Side-chain replacements in a minibinder against a Rhodobiaceae histidine phosphatase family protein

The target was a histidine phosphatase family protein from a Rhodobiaceae bacterium.

Target sequence: MPKLLLMRHAKSSWDTPGLTDFDRTLNARGRSSMPRVMKALADAGLVPDHIICSTAQRARETLALALERWNADMRIDMTRAVYEADAAALLDLARDCALNDAPQVLAIIGHRPAMEDLAGMLAGPQSDQSALKRLAAKYPTAAVAVFDGSWSDLKTGGMRLERFIVPRDLPEA

Starting binder sequence: MILRSKDIIEIYRKLRAKGYPVETARAYIIIVLSLYDLLQKKDKKKFLEEAKKIAKKYGVKIKDLDKVIKKLPKLK

In silico complex, binder last:
Amino acid sequence: MPKLLLMRHAKSSWDTPGLTDFDRTLNARGRSSMPRVMKALADAGLVPDHIICSTAQRARETLALALERWNADMRIDMTRAVYEADAAALLDLARDCALNDAPQVLAIIGHRPAMEDLAGMLAGPQSDQSALKRLAAKYPTAAVAVFDGSWSDLKTGGMRLERFIVPRDLPEA
Amino acid sequence: MILRSKDIIEIYRKLRAKGYPVETARAYIIIVLSLYDLLQKKDKKKFLEEAKKIAKKYGVKIKDLDKVIKKLPKLK
Repeated sequence: MPKLLLMRHAKSSWDTPGLTDFDRTLNARGRSSMPRVMKALADAGLVPDHIICSTAQRARETLALALERWNADMRIDMTRAVYEADAAALLDLARDCALNDAPQVLAIIGHRPAMEDLAGMLAGPQSDQSALKRLAAKYPTAAVAVFDGSWSDLKTGGMRLERFIVPRDLPEA
Repeated sequence: MILRSKDIIEIYRKLRAKGYPVETARAYIIIVLSLYDLLQKKDKKKFLEEAKKIAKKYGVKIKDLDKVIKKLPKLK
């Protein structure tokens, strides 16, 4: 069964004067949280075969940390469209990838609020109740919403939110 | 043209095996991810120019940058 991962970039910093939002980098806490998230995804068999990643600096750095940890052959699409996207635009990107490439595990690495809005839009009635509660409470940096369902069900209420992974709930990697 | 993680990770691993720090090897991953379109256009001169700017921005000294960059996959 196909999987869709909606990953928010890791924690970034506003501490560097003169940087635009696009150019903000990860902070030390953001970098330290990634190994446990990457291990949790690998242990669950959720290493992507296709990644669509925002071109924002913090998303590039998040992906670089993931690539250090995963030993897998993945297709990577870097696009500014994710940086600029609302939920509907993210959904269109996911649909285009699903139709053209039919991945087993597709990940989008992007930003709040669009990631949170899309996750809320997709979650259908068969979703895990604990995961729904976590999604409703907060979408932290480096969190991953994990959906399953057929790619033809990639629409409002059509996917099952299987789990919602947050770094602080994970053991050290 | 398809960017594959295995090609990026191989460069990272080779740099680590040569004794480069993690931050330096990671900077190469970020360079490739940032300059993805220049790789597709096969514009090596502009790629190297922009790669040096990114390395400097990170405060990373990358000796023989042009020799290491030669090993990146050529994309059509």

All structures and binding outcomes described here were predicted computationally, and none was measured experimentally.

(1) In the S5Q+R26A mutant, predicted recognition of the target was far poorer than in the starting binder, which remained the template. Binder S5, in helix 1, had hydrogen-bonded to the backbone of target A72 and M74, while R26, in helix 2, had rested on target L65 and formed a salt bridge with E68. The mutant could not be placed reliably. Crowding by glutamine, loss of the charge pair, or both may have been responsible.

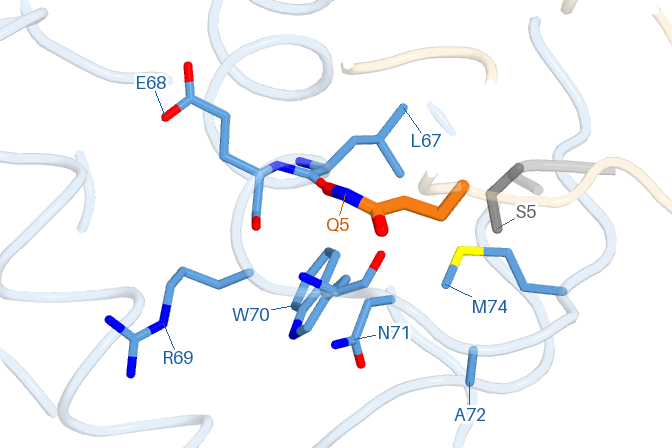
S5Q near target A72 and M74, with the old side chain gray, the new one orange and target residues blue. Each close-up shows one of several predicted models, with close polar atoms joined by dashes; a bond that most other predictions lack is treated as absent in the text.

(2) For I29A+E50I, the computed verdict was a large loss, and the template was kept. Alanine in helix 2 no longer reached target A64, which suggested a gap in the nonpolar packing. Position 50, in helix 3, went from no stable contact to grazing target R60. Binder K57 gained contact with target T25, but binder Y58 lost its hydrogen bond to target Q57.

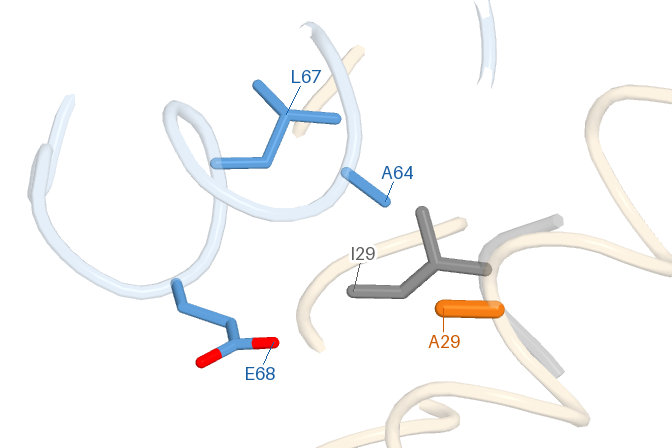
I29A beside target A64, L67 and E68.

(3) R13Y+L33A was of interest because it impaired predicted binding; it was not retained. Tyrosine exchanged the arginine's hydrogen bond to target N71 for one to the E68 backbone, and binder Y12 also bonded to target E68. Alanine at position 33, in helix 2, kept contact with target M78 but lost L63. The new polar contacts apparently did not make up for those given up.

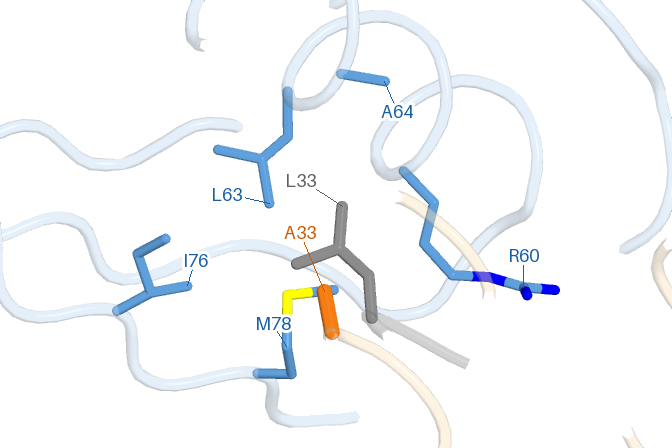
L33A among target L63, A64, I76 and M78.

(4) With S5A+A27G, binding was expected to improve, and this mutant became the template. A5 lacked the serine hydroxyl but kept the main-chain hydrogen bond with target M74, and the backbones of binder A5 and K6 now bonded to target D73. Binder Y58 lost its bonds to target Q57 and E61. Small, helix-favoring alanine may have suited the close approach to the target loop. Position 27 had no stable contact before or after, although a contribution from it could not be excluded.

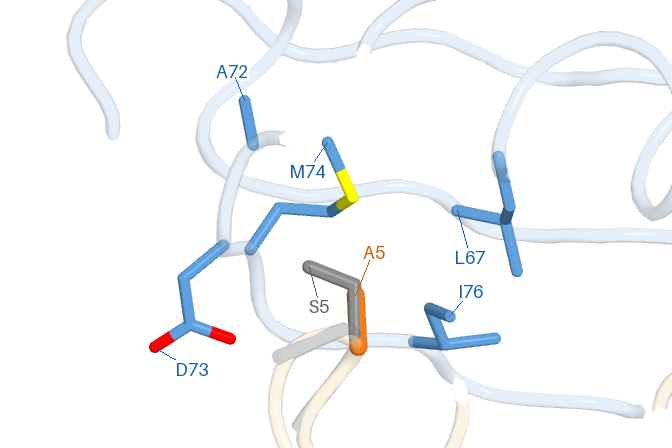
S5A beside target A72, D73 and M74.

(5) In the R26Q+L33A mutant, modelled recognition was far poorer, so the template stood. Binder R26 had paired with target E68, and binder L33 had lain against target L63, A64 and M78. No dependable binding mode emerged, plausibly because a charge pair and a hydrophobic anchor were removed together.

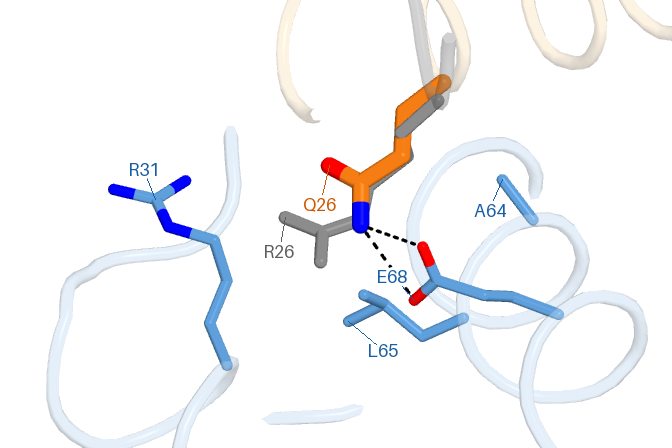
R26Q near target L65 and E68.

(6) The predicted verdict on L3E+L33K was a large loss, and both replacements were dropped. In the template, binder L3 had paired its backbone with the target strand at I76, and binder L33 had covered a nonpolar patch. The mutant's position was uncertain, but the cost of burying charged side chains on this surface offered a likely explanation.

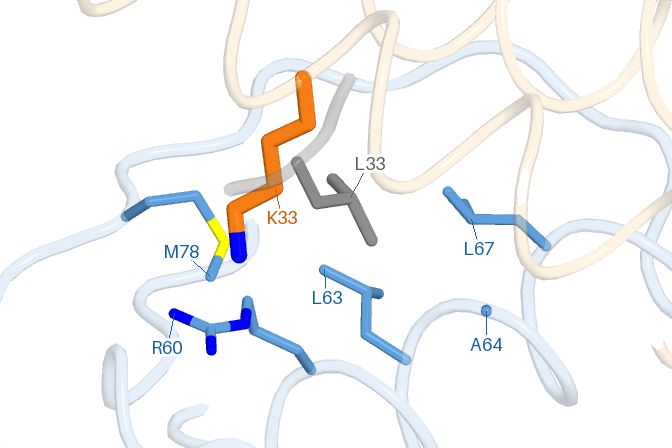
L33K laid onto the earlier design's pose, near target L63, A64 and M78.

(7) R26Q+L33G merited attention because it severely impaired computed binding; the template was unchanged. Q26 only brushed target E68, the former salt-bridge partner, and G33 kept only a marginal contact with target A64. The binder shifted, losing the hydrogen bonds from its L3 to target I76 and from its A5 to target D73. New contacts, including one from binder S34 to target Q57, did not appear to compensate.

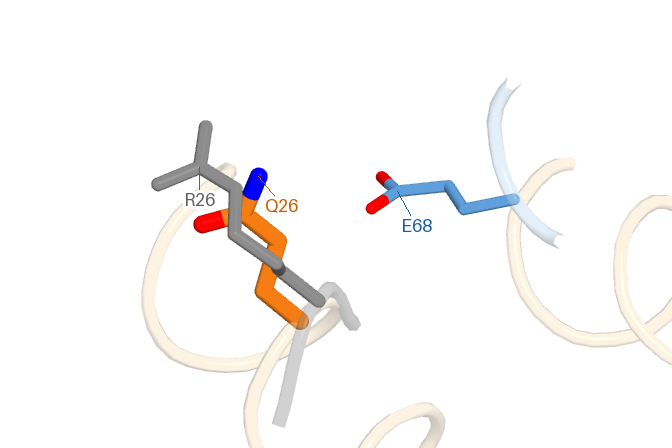
R26Q and target E68, with the old binder laid onto the new pose.

(8) With I2T+R13K, binding was expected to be essentially untouched, and the template was kept. Threonine, branched like isoleucine, still lay against target R75, and lysine preserved both the positive charge and the hydrogen bond to target N71. Both replacements seemed conservative enough to fill the original roles.

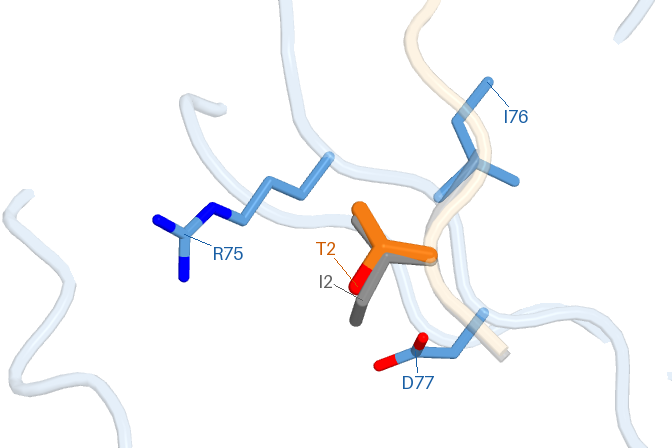
I2T beside target R75, I76 and D77.

(9) In the Y12L+I29Y mutant, predicted recognition was far poorer, and the pair was discarded. Leucine in helix 1 lost the tyrosine's contact with target E68, while Y29 touched both target A64 and E68. Binder M1 gained backbone pairing with target M78, but binder L33 and Y36 lost contacts with that residue. The larger ring at position 29 may have disturbed the seating of helix 2.

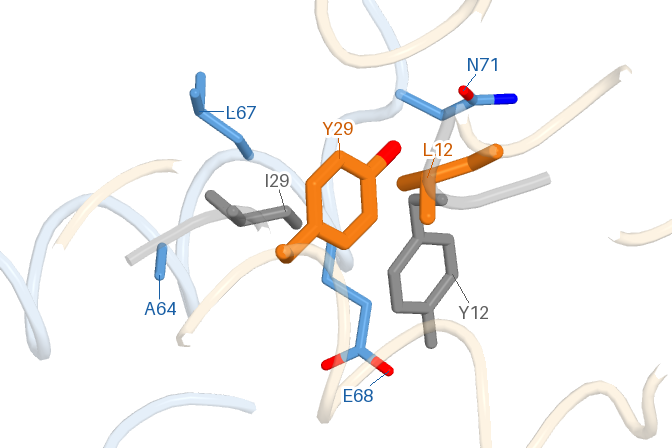
I29Y and Y12L near target A64, L67, E68 and N71.

(10) For A5M+V22H, the modelled verdict was a large loss, which left the template in place. Binder A5 had fitted against target D73 and M74, whereas V22, in helix 2, had only skimmed target E68. No reliable complex was obtained. Together with the glutamine mutant, this suggested little room at position 5, although neither mutant tested that position alone.

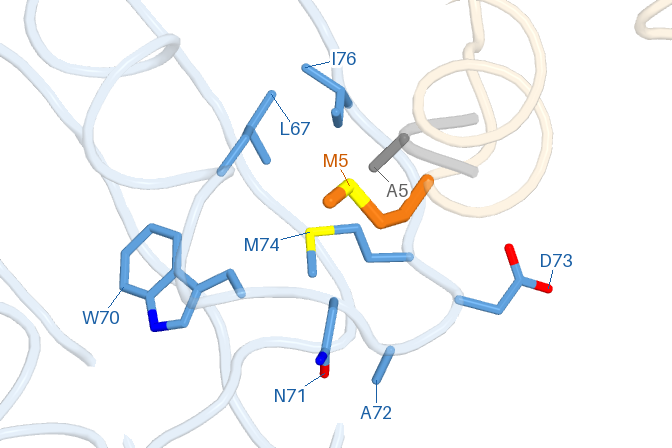
A5M near target L67, A72, D73 and M74.

(11) R13W+I30R was notable because it greatly impaired predicted binding, and it was set aside. Binder R13 had hydrogen-bonded to target N71, and I30, in helix 2, had sat against target E61 and A64. The mutant had no well-defined placement. Tryptophan may have fitted the polar site badly, or arginine may have spoiled the close packing despite the nearby acidic residue.

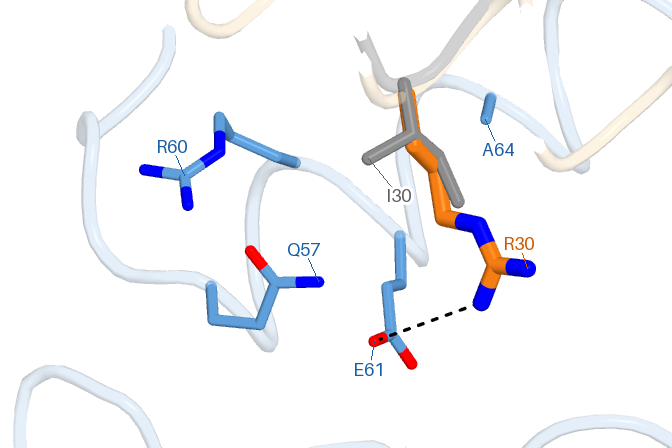
I30R among target Q57, R60, E61 and A64.

(12) With S34A+K42G, binding was predicted to improve, and the mutant became the template. A34, in helix 2, gave up the serine's hydrogen bond to target R60 but stayed against that residue. Binder R4, I8 and L33 gained contacts with target M74, L67 and R60, respectively. Closer packing may have outweighed the lost bond, although loop position 42, which had no stable target contact in either form, could have acted indirectly.

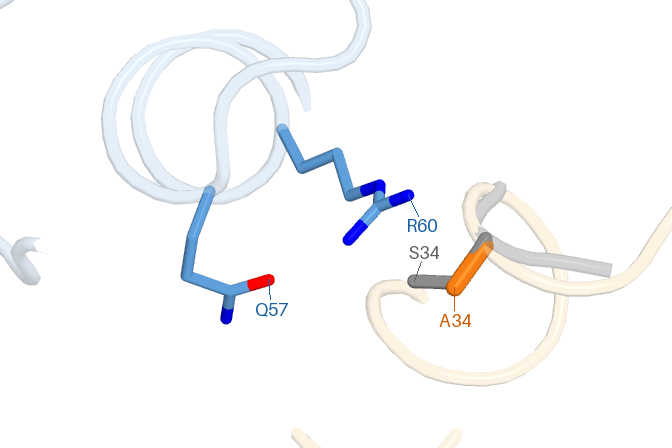
S34A beside target Q57 and R60.

(13) In the M1R+T24I mutant, computed recognition was better, and both replacements entered the template. Like methionine, the N-terminal arginine made only glancing contact with target D77 and M78, now also with I76. Position 24, in helix 2, still had no stable partner. Binder I9 gained target A72, while binder R4 lost target M74. These small changes did not clearly explain the gain.

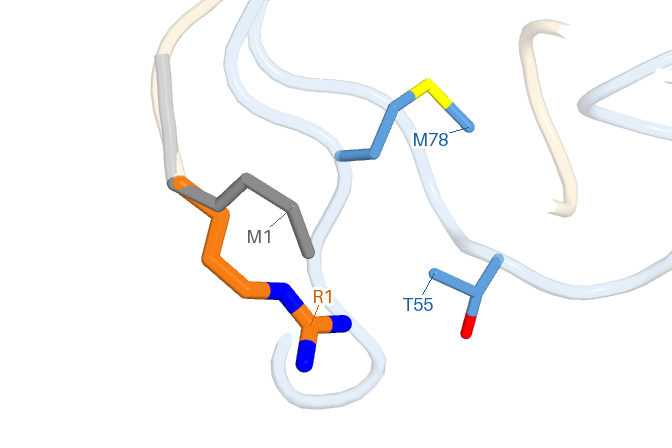
M1R near target T55 and M78.

(14) The predicted verdict on I2P+K57M was a loss, and the template was retained. Proline kept contact with target R75 but lost D77. Methionine, in helix 3, still lay against target L19 and D23 but could not reproduce the lysine's salt bridge to D23. Either the missing charge or proline's poor fit to a strand could have accounted for the result.

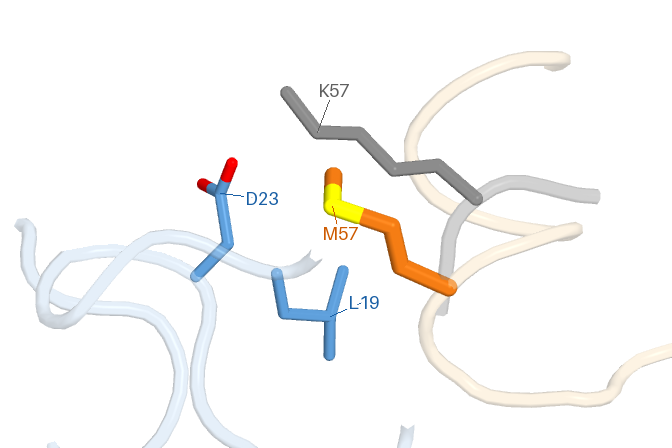
K57M beside target L19 and D23.

(15) L3F+I9L was of interest because it left modelled binding about the same; it was not adopted. F3 preserved the backbone pairing with target I76 and also reached M78, while L9, in helix 1, added target L67 to its contacts with N71 and A72. Binder R1 gained a main-chain bond with target M78. Both sites appeared to tolerate another hydrophobic residue, without net benefit from the extra contacts.

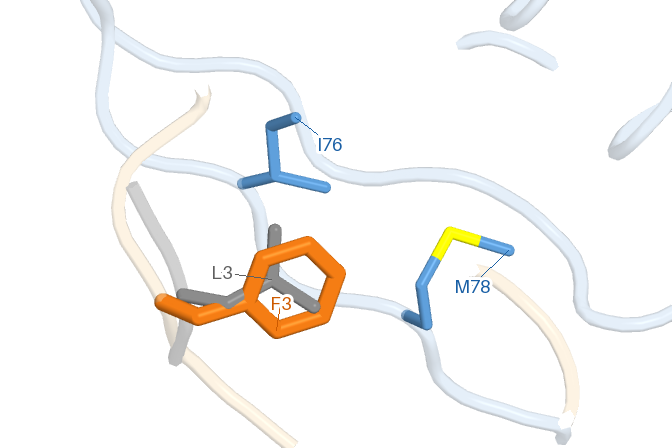
L3F beside target I76 and M78.

(16) With I31V+I54L, binding was expected to be compromised, and the template was kept. Neither position 31, in helix 2, nor position 54, in helix 3, had a stable target contact before or after. The contacts therefore gave no explanation, although altered packing within the binder was possible.

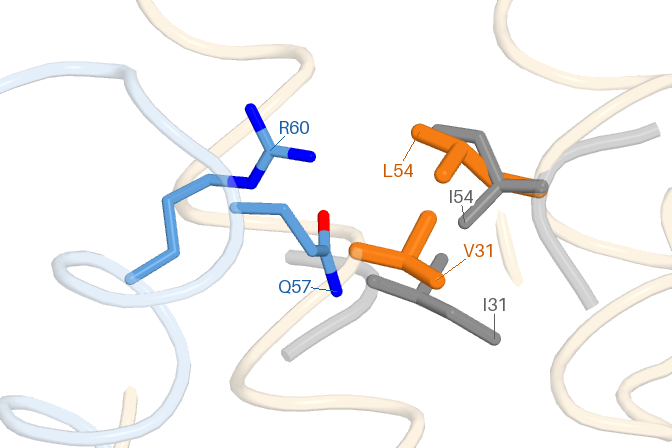
I54L and I31V, with target Q57 and R60.

The best design overall was mutant 13, which carried M1R+S5A+T24I+A27G+S34A+K42G. It was predicted to bind far better than the starting binder, through a confidently modelled interface.

Final binder sequence: RILRAKDIIEIYRKLRAKGYPVEIARGYIIIVLALYDLLQKGDKKKFLEEAKKIAKKYGVKIKDLDKVIKKLPKLK

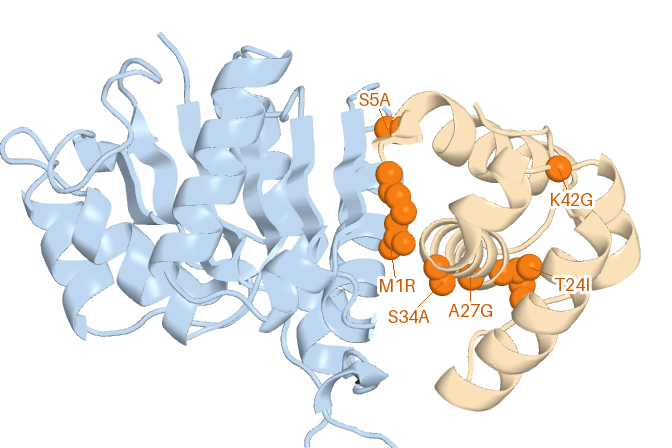
The final complex, with the target pale blue, the binder pale orange and side chains that differ from the start as orange spheres.

Because replacements were made in pairs, the preferences of single positions remained inferences. The predictions favored a binder that paired the backbone of a hydrophobic residue 3 with target I76 and placed a small residue, preferably alanine, at position 5 against target D73 and M74. In helix 2, they favored aliphatic I29, I30 and L33 over the target helix around A64, with alanine at position 34 beside target R60. They also favored positive charges at binder positions 26 and 57, opposite target E68 and D23, and arginine or lysine at position 13 for target N71. They disfavored mutants with long side chains at position 5, charges at positions 3, 30 or 33, truncation at 29 or 33, aromatic rings at 13 or 29, or removal of the charge at 26 or 57.